Interviewer: The target is 50S ribosomal protein L30e from the DPANN group: MAKKVEIGKEVTEIKKAIEVGKIVIGTQRTLKSLKLGRLKKIFLANNCPQRTKDDIEYYSKIANVEVVNLEEPNEELGTICKKQFSISVLSIPKEE

The starting antibody Fv, numbered sequentially along each chain, is: VH: QVQLQESGPGLVKPSQTLSLTCSFSGFPSSASELSFGWIRQPSGKGLEWLAYIKYDEKKFYNPSLKSRLTISKDTSKNQVSLKITSVTAADTAVYFCARRRFRAFAYWGQGTLVTVSS VL: DIQMTQSTSSLSASVGDRVTITCRASQRINEILAWYQQKPGKAVKLLIYYADMLQSGVPSRFSGSGSGTDYTLTISSLQQEDFATYFCQQGYIGSITFGQGTKLEIK

A model of the two together, with the target as the first chain:
Amino acid sequence: MAKKVEIGKEVTEIKKAIEVGKIVIGTQRTLKSLKLGRLKKIFLANNCPQRTKDDIEYYSKIANVEVVNLEEPNEELGTICKKQFSISVLSIPKEE
Amino acid sequence: QVQLQESGPGLVKPSQTLSLTCSFSGFPSSASELSFGWIRQPSGKGLEWLAYIKYDEKKFYNPSLKSRLTISKDTSKNQVSLKITSVTAADTAVYFCARRRFRAFAYWGQGTLVTVSS
Amino acid sequence: DIQMTQSTSSLSASVGDRVTITCRASQRINEILAWYQQKPGKAVKLLIYYADMLQSGVPSRFSGSGSGTDYTLTISSLQQEDFATYFCQQGYIGSITFGQGTKLEIK
């Protein structure tokens, strides 16, 4: 049974999270929410700084939170989120 | 103000190499953070993607043409270049450079006509 | 390669009309789809990216929709400056390909 790989689905997921107002933007807010156990999923820009990526992966492994590396650079994520600044880290909080 | 301007030879003889240059300016990001592509359009025809170069200088080529194409970016000159080897009449077209964003082309130059003729 | 088909090559409409232009991909492209406007003597203009996101500076009468293989560009109230040729483009995996274009003529 072949498993289909659907590349690009992550941007659609991010767009929907923004639409319903359930998105956490930025490294510091993501790290804070991650340490508090409030996150379901984390997205990293293609050009996310390595130190930031290492920090996120460290705490996400402890918290058992999925981390996805996007193909989009941080400048494009900023625009997708309708911000005037680049975004290296996005996250989706747990439901409720 | 964002500007892209293509520069090319106008007329090229068959079997020669076509060299194109795109000068860009007015982007808020530094040249090293920008991605660009080349697209062409034969007279009265549709658009054909040729190549793009990412901000990290990774290069991608149209598979049907890739053996003939070379794309490069010179951040010190704010230029993107394309070479097409062994041209034929089928390479006669208007050539556009464009800023690559969102897996698309956000800002385009006006284009430059290149005619391949004996 | 992923083939992009615009079934209508030419379309006539009047100012004020709602116009829909369609584009079909030969396989699923996960909404990695852009729409462009081309007028003679002008730079090509990006209208829509990621199927439904409006490019900065594009009037709100333009909108995009679709998923899977079927995508549409809609102009809600056609203006005189909207006569042009419209192309779709997929940027999913592999090579980038364009539809053949739909020429919109205004009476």
């Amino acid at each position: 049974m072949a498993k289909k790989v659907e590349i690009g689905k992550e941007v659609t997921e991010i767009k929907k999270a923004i639409e319903v107002g359930k998105i956490v933007i930025g490294t510091q807010r993501t790290l804070k929410s991650l340490k508090l156990g409030r996150l379901k999923k984390i997205f990293l820009a293609n050009n996310c700084p390595q130190r930031t990526k290492d920090d996120i992966e460290y705490y996400s492994k402890i918290a058992n939170v999925e981390v996805v590396n996007l193909e989009e650079p941080n400048e494009e994520l900023g625009t997708i989120c309708k911000k005037q600044f680049s975004i290296s880290v996005l996250s989706i909080p747990k439901e409720e | 103000q964002v500007q892209l301007q293509e520069s090319g030879p106008g007329l090229v003889k068959p079997s020669q190499t076509l060299s194109l240059t795109c000068s860009f300016s007015g982007f808020p990001s530094s040249a090293s953070e920008l991605s660009f592509g080349w697209i062409r359009q034969p007279s009265g025809k549709g658009l054909e993607w040729l190549a793009y170069i990412k901000y990290d200088e990774k290069k991608f080529y149209n598979p049907s043409l890739k053996s003939r194409l070379t794309i490069s970016k010179d951040t010190s000159k704010n230029q993107v270049s394309l070479k097409i080897t062994s041209v034929t009449a089928a390479d006669t077209a208007v050539y556009f450079c464009a800023r690559r964003r969102f897996r698309a082309f956000a800002y385009w130059g006006q284009g430059t006509l290149v005619t391949v003729s004996s | 390669d992923i083939q992009m088909t615009q079934s209508t090559s030419s379309l006539s409409a009047s100012v004020g009309d709602r116009v829909t232009i369609t584009c079909r991909a030969s396989q699923r492209i996960n909404e990695i789809l852009a729409w462009y406007q081309q007028k003679p003597g002008k730079a090509v203009k990006l209208l829509i990216y990621y199927a439904d996101m409006l490019q900065s500076g594009v009037p709100s009468r333009f909108s995009g929709s679709g998923s899977g293989t079927d995508y549409t560009l809609t102009i809600s109230s056609l203006q005189q400056e909207d006569f042009a040729t419209y192309f779709c483009q997929q940027g999913y995996i592999g090579s980038i390909t364009f539809g053949q274009g739909t020429k919109l003529e205004i009476k």

Designer: All the structures and binding outcomes here come from computation, and none has been measured.

Interviewer: What happens in the first trial, with heavy-chain Phe102His in CDR-H3?

Designer: The variant is a far poorer predicted binder. Phenylalanine rests against target Glu76 and Thr79, and its backbone hydrogen-bonds to Glu76. With histidine, the antibody cannot be placed reliably, so there are no new contacts to compare. The start remains the running best.

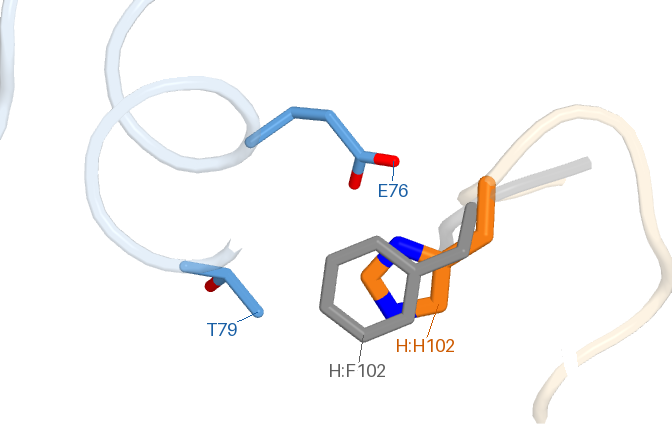
Heavy-chain Phe102His, with the old side chain gray, the new one orange, and target Glu76 and Thr79 blue. Here and below, any dashes link polar atoms that lie close in one sampled model; the text follows the consensus of the predictions, so the two can differ.

Interviewer: And light-chain Tyr92Ala, in CDR-L3?

Designer: That swap is predicted to boost binding and is carried forward. Alanine touches target Ile7 as tyrosine does, so the ring seems dispensable. Elsewhere, heavy-chain Lys54 gains a hydrogen bond to target Asn46, and heavy-chain Tyr55 gains one to the backbone of target Asn47. Removing bulk may let the antibody settle more comfortably.

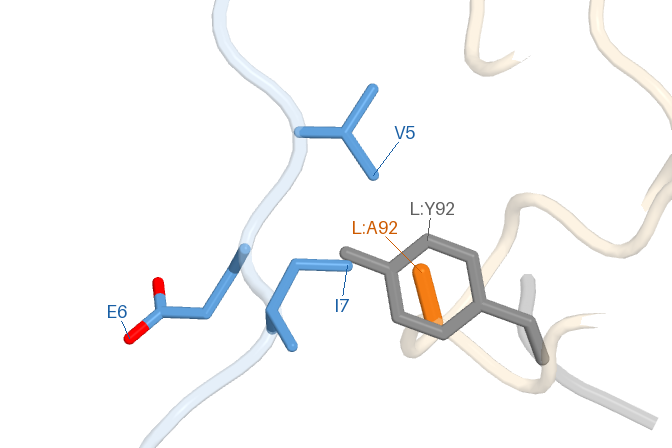
Light-chain Tyr92Ala beside target Val5, Glu6 and Ile7.

Interviewer: How does heavy-chain Lys54Arg, in CDR-H2, fare?

Designer: It gives a better predicted binder, which becomes the running best. Lysine hydrogen-bonds to target Asn46, whereas arginine lies against that residue and forms a salt bridge with target Glu71. Both are positive, so arginine's longer reach and broader charged group probably make the difference.

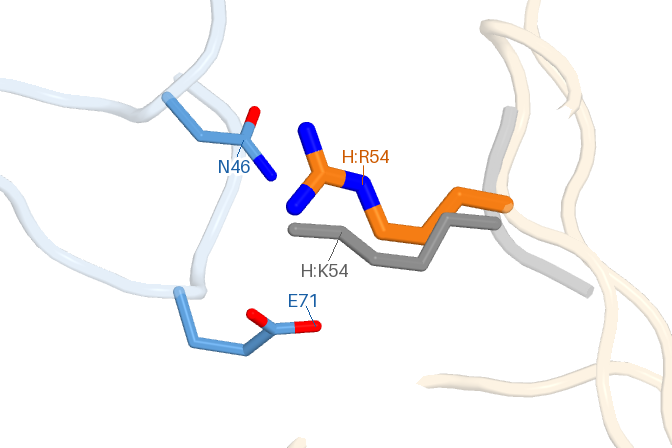
Heavy-chain Lys54Arg with target Asn46 and Glu71.

Interviewer: What about light-chain Asn30Asp, in CDR-L1?

Designer: It is predicted to diminish binding sharply. Asparagine hydrogen-bonds to the backbone of target Ile7 and Gly8. With aspartate, the antibody sits differently and this residue meets target Lys15 instead. Aspartate cannot donate side-chain hydrogen bonds as an amide can, which may cost it the hold on that loop.

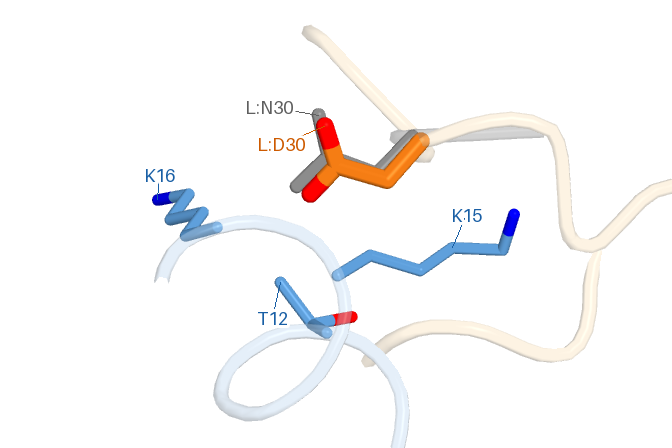
Light-chain Asn30Asp near target Thr12, Lys15 and Lys16, with the old binder overlaid on the new pose.

Interviewer: What does heavy-chain Phe102His do on the current running best?

Designer: Again the result is a much poorer predicted binder. Histidine keeps the contacts with target Glu76 and Thr79 and hydrogen-bonds to Glu76, while heavy-chain Arg103 loses its packing against target Glu72. This helical patch may prefer a larger, nonpolar ring.

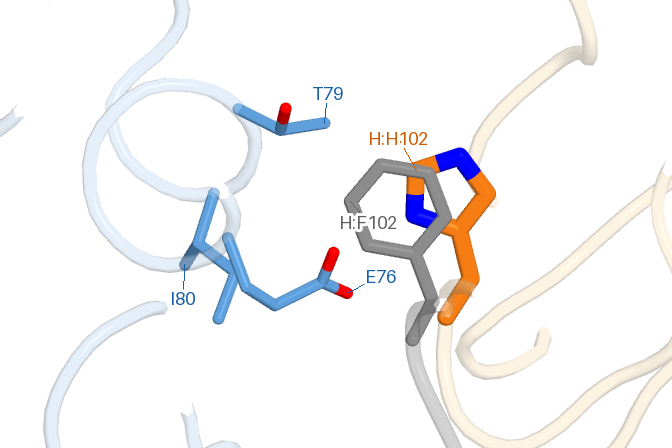
Heavy-chain Phe102His against target Glu76, Thr79 and Ile80.

Interviewer: And light-chain Met53His, in CDR-L2?

Designer: This swap is predicted to diminish binding greatly. Both residues touch target Lys15, though flexible methionine may follow the lysine's hydrocarbon stem better than a rigid, polar ring. Farther off, light-chain Asn30 loses its hydrogen bond to target Gly8 and gains one to target Glu6. These shifts do not clearly explain so large a drop.

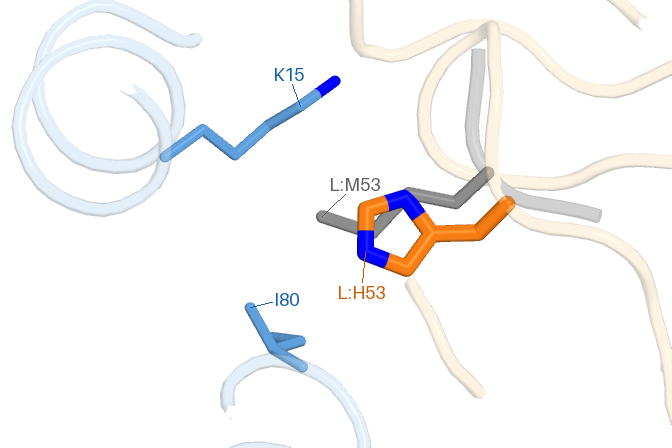
Light-chain Met53His beside target Lys15 and Ile80.

Interviewer: How does light-chain Ile32Leu, in CDR-L1, compare?

Designer: It is a poorer predicted binder. Either side chain contacts target Ile7 and Val11, but light-chain Tyr50 loses its packing against target Glu72. The two isomers branch at different carbons, so shape probably matters as well as hydrophobicity.

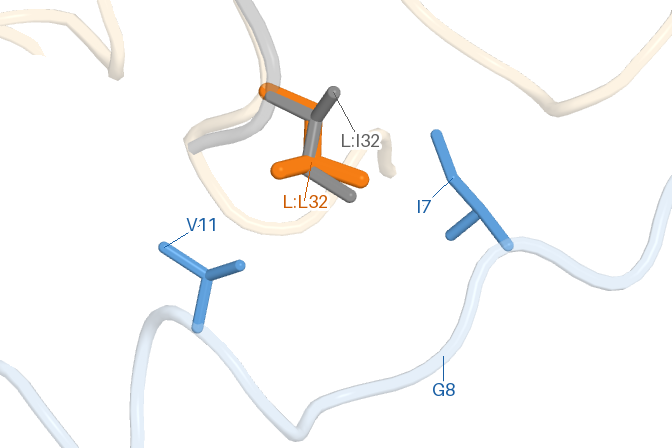
Light-chain Ile32Leu with target Ile7, Gly8 and Val11.

Interviewer: What comes of heavy-chain Tyr55Thr, in CDR-H2?

Designer: The swap is predicted to boost binding and joins the running best. Tyrosine lies against target Asn46 and Asn47 and hydrogen-bonds to the Asn46 backbone. Threonine sits against target Pro73 instead, and heavy-chain Arg103 gains contact with target Glu71. The smaller side chain may allow a fit that outweighs the lost hydrogen bond.

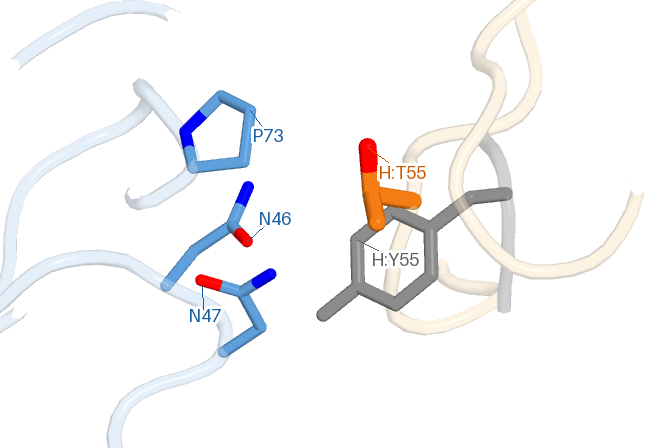
Heavy-chain Tyr55Thr among target Asn46, Asn47 and Pro73.

Interviewer: What about light-chain Ile32Tyr?

Designer: That makes a poorer predicted binder. Tyrosine keeps the contacts with target Ile7 and Val11, reaches Gly8, and hydrogen-bonds to the target backbone at Glu10 and Val11. However, heavy-chain Arg103 loses its salt bridge to target Glu10, and heavy-chain Phe102 leaves target Ile80. The local gains seem to come at the expense of CDR-H3.

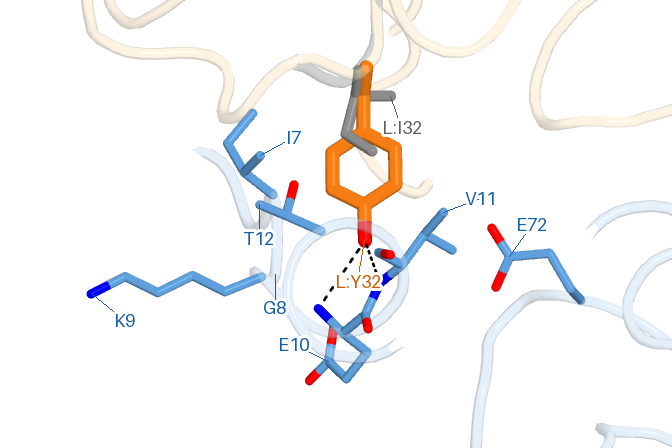
Light-chain Ile32Tyr with target Ile7 through Thr12 and Glu72.

Interviewer: And heavy-chain Phe102Leu?

Designer: It is predicted to diminish binding steeply. Leucine retains the backbone hydrogen bond to target Glu76 and touches the same target residues, Glu76, Thr79 and Ile80. Next door, though, heavy-chain Arg103 loses its bridge to target Glu10 and its packing against Glu72. Taken with histidine, this suggests a need for a side chain that is both aromatic and hydrophobic.

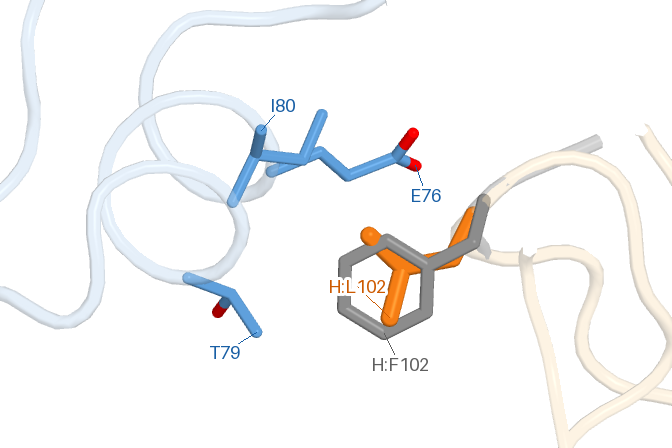
Heavy-chain Phe102Leu against target Glu76, Thr79 and Ile80.

Interviewer: How does heavy-chain Asp56Gly, in CDR-H2, turn out?

Designer: The variant is a poorer predicted binder. Aspartate leans on target Asn46, while glycine makes no lasting contact, and heavy-chain Thr55 comes away from target Pro73. Glycine may also loosen the loop by freeing its backbone.

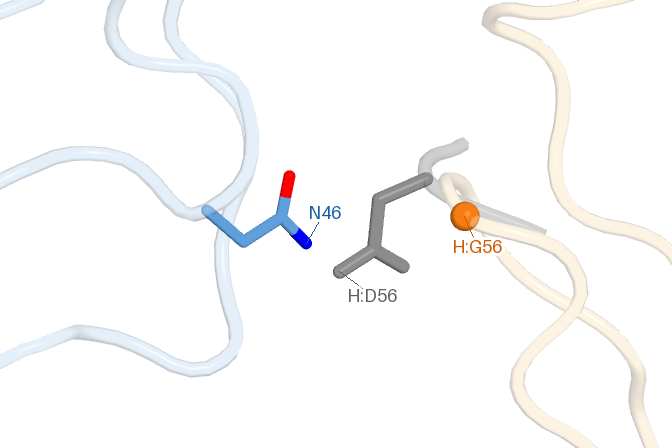
Heavy-chain Asp56Gly near target Asn46.

Interviewer: What does heavy-chain Arg101Trp do in CDR-H3?

Designer: It yields a far poorer predicted binder. Arginine forms a salt bridge with target Glu75, touches Glu76 and hydrogen-bonds to Thr79. Tryptophan covers the same residues without either polar interaction. Heavy-chain Arg99 picks up a bridge to target Glu75, but apparently cannot compensate.

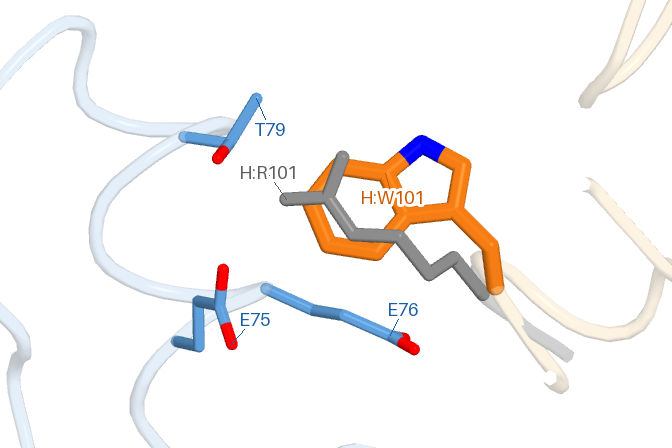
Heavy-chain Arg101Trp with target Glu75, Glu76 and Thr79.

Interviewer: And its neighbor, heavy-chain Arg100Ser?

Designer: This swap is predicted to diminish binding. Arginine lies along target Glu71 and pairs with its charge, whereas serine only grazes target Glu76. Heavy-chain Tyr52 also loses its hydrogen bond to target Glu71. A short, neutral side chain seems unable to support the network around that glutamate.

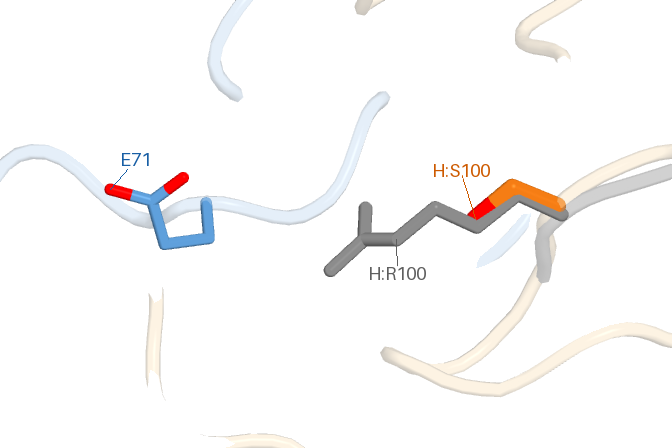
Heavy-chain Arg100Ser beside target Glu71.

Interviewer: What about heavy-chain Arg103Thr, in the same loop?

Designer: It is a much poorer predicted binder. Arginine forms salt bridges with target Glu10 and Glu72 and also touches Glu71. The threonine variant has no dependable modelled placement, so I can only infer that the long, positive link between these acidic sites is important.

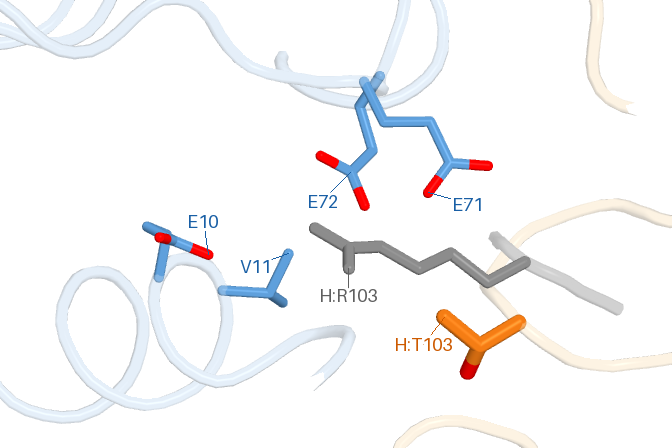
Heavy-chain Arg103Thr among target Glu10, Val11, Glu71 and Glu72.

Interviewer: How does the trial of heavy-chain Asp56Leu go?

Designer: Leucine is predicted to diminish binding. It merely brushes target Asn46, where aspartate makes steady contact, and heavy-chain Arg103 loses its bridge to target Glu10. Considering glycine too, a short polar side chain appears to suit this spot.

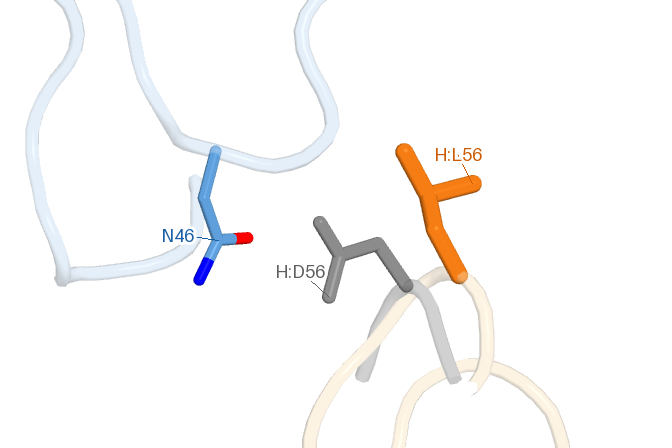
Heavy-chain Asp56Leu near target Asn46.

Interviewer: And light-chain Tyr49Gln, in the framework?

Designer: The result is a poorer predicted binder. Tyrosine only skims target Thr79, and glutamine has no consistent contact. Yet heavy-chain Arg101 loses its hydrogen bond to target Thr79, and heavy-chain Phe102 parts from target Ile80. The tyrosine may act indirectly by bracing CDR-H3.

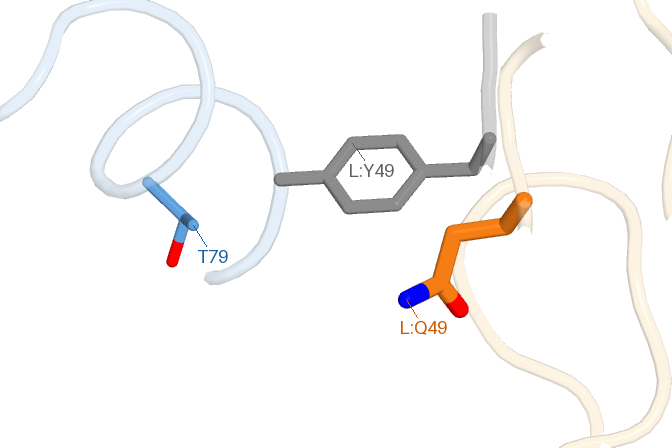
Light-chain Tyr49Gln near target Thr79.

Interviewer: Which design is best overall?

Designer: The one carrying light-chain Tyr92Ala with heavy-chain Lys54Arg and Tyr55Thr. It is a far better predicted binder than the start, and its interface is modelled with confidence.

Its sequence is: VH: QVQLQESGPGLVKPSQTLSLTCSFSGFPSSASELSFGWIRQPSGKGLEWLAYIRTDEKKFYNPSLKSRLTISKDTSKNQVSLKITSVTAADTAVYFCARRRFRAFAYWGQGTLVTVSS VL: DIQMTQSTSSLSASVGDRVTITCRASQRINEILAWYQQKPGKAVKLLIYYADMLQSGVPSRFSGSGSGTDYTLTISSLQQEDFATYFCQQGAIGSITFGQGTKLEIK

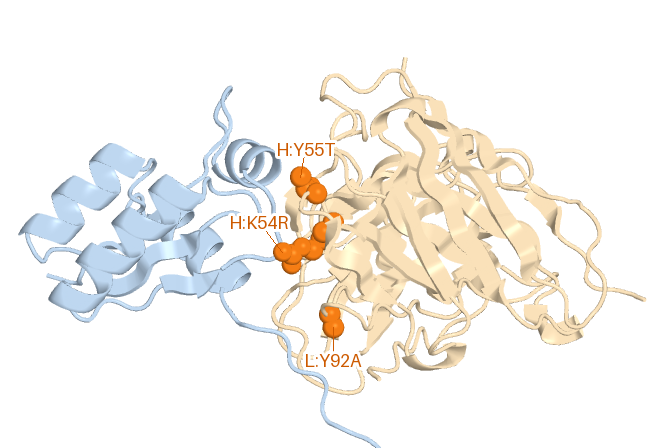
The whole final complex, with the target pale blue, the binder pale orange, and side chains that differ from the start as orange spheres.

Interviewer: So what does this target want from a binder?

Designer: The predictions favor arginines facing its glutamates: heavy-chain Arg54 and Arg100 for target Glu71, heavy-chain Arg101 for target Glu75, and heavy-chain Arg103 for target Glu10 and Glu72. Among them, heavy-chain Phe102 supplies a nonpolar aromatic ring for the target helix at Glu76, Thr79 and Ile80. Compact polar residues are preferred in CDR-H2, with heavy-chain Thr55 by target Pro73 and heavy-chain Asp56 by target Asn46.

Near the target's N-terminus, they favor the neutral amide of light-chain Asn30 for the exposed backbone, and light-chain Ile32 and a small Ala92 against target Ile7. Flexible light-chain Met53 suits target Lys15, while light-chain Tyr49 seems worth keeping as a support.

They argue against removing the interface arginines of CDR-H3, putting histidine or leucine at heavy-chain 102, or introducing aspartate at light-chain 30 or histidine at light-chain 53. Extra local contacts alone are a weak guide, because a swap that adds them can still disturb the rest of the interface.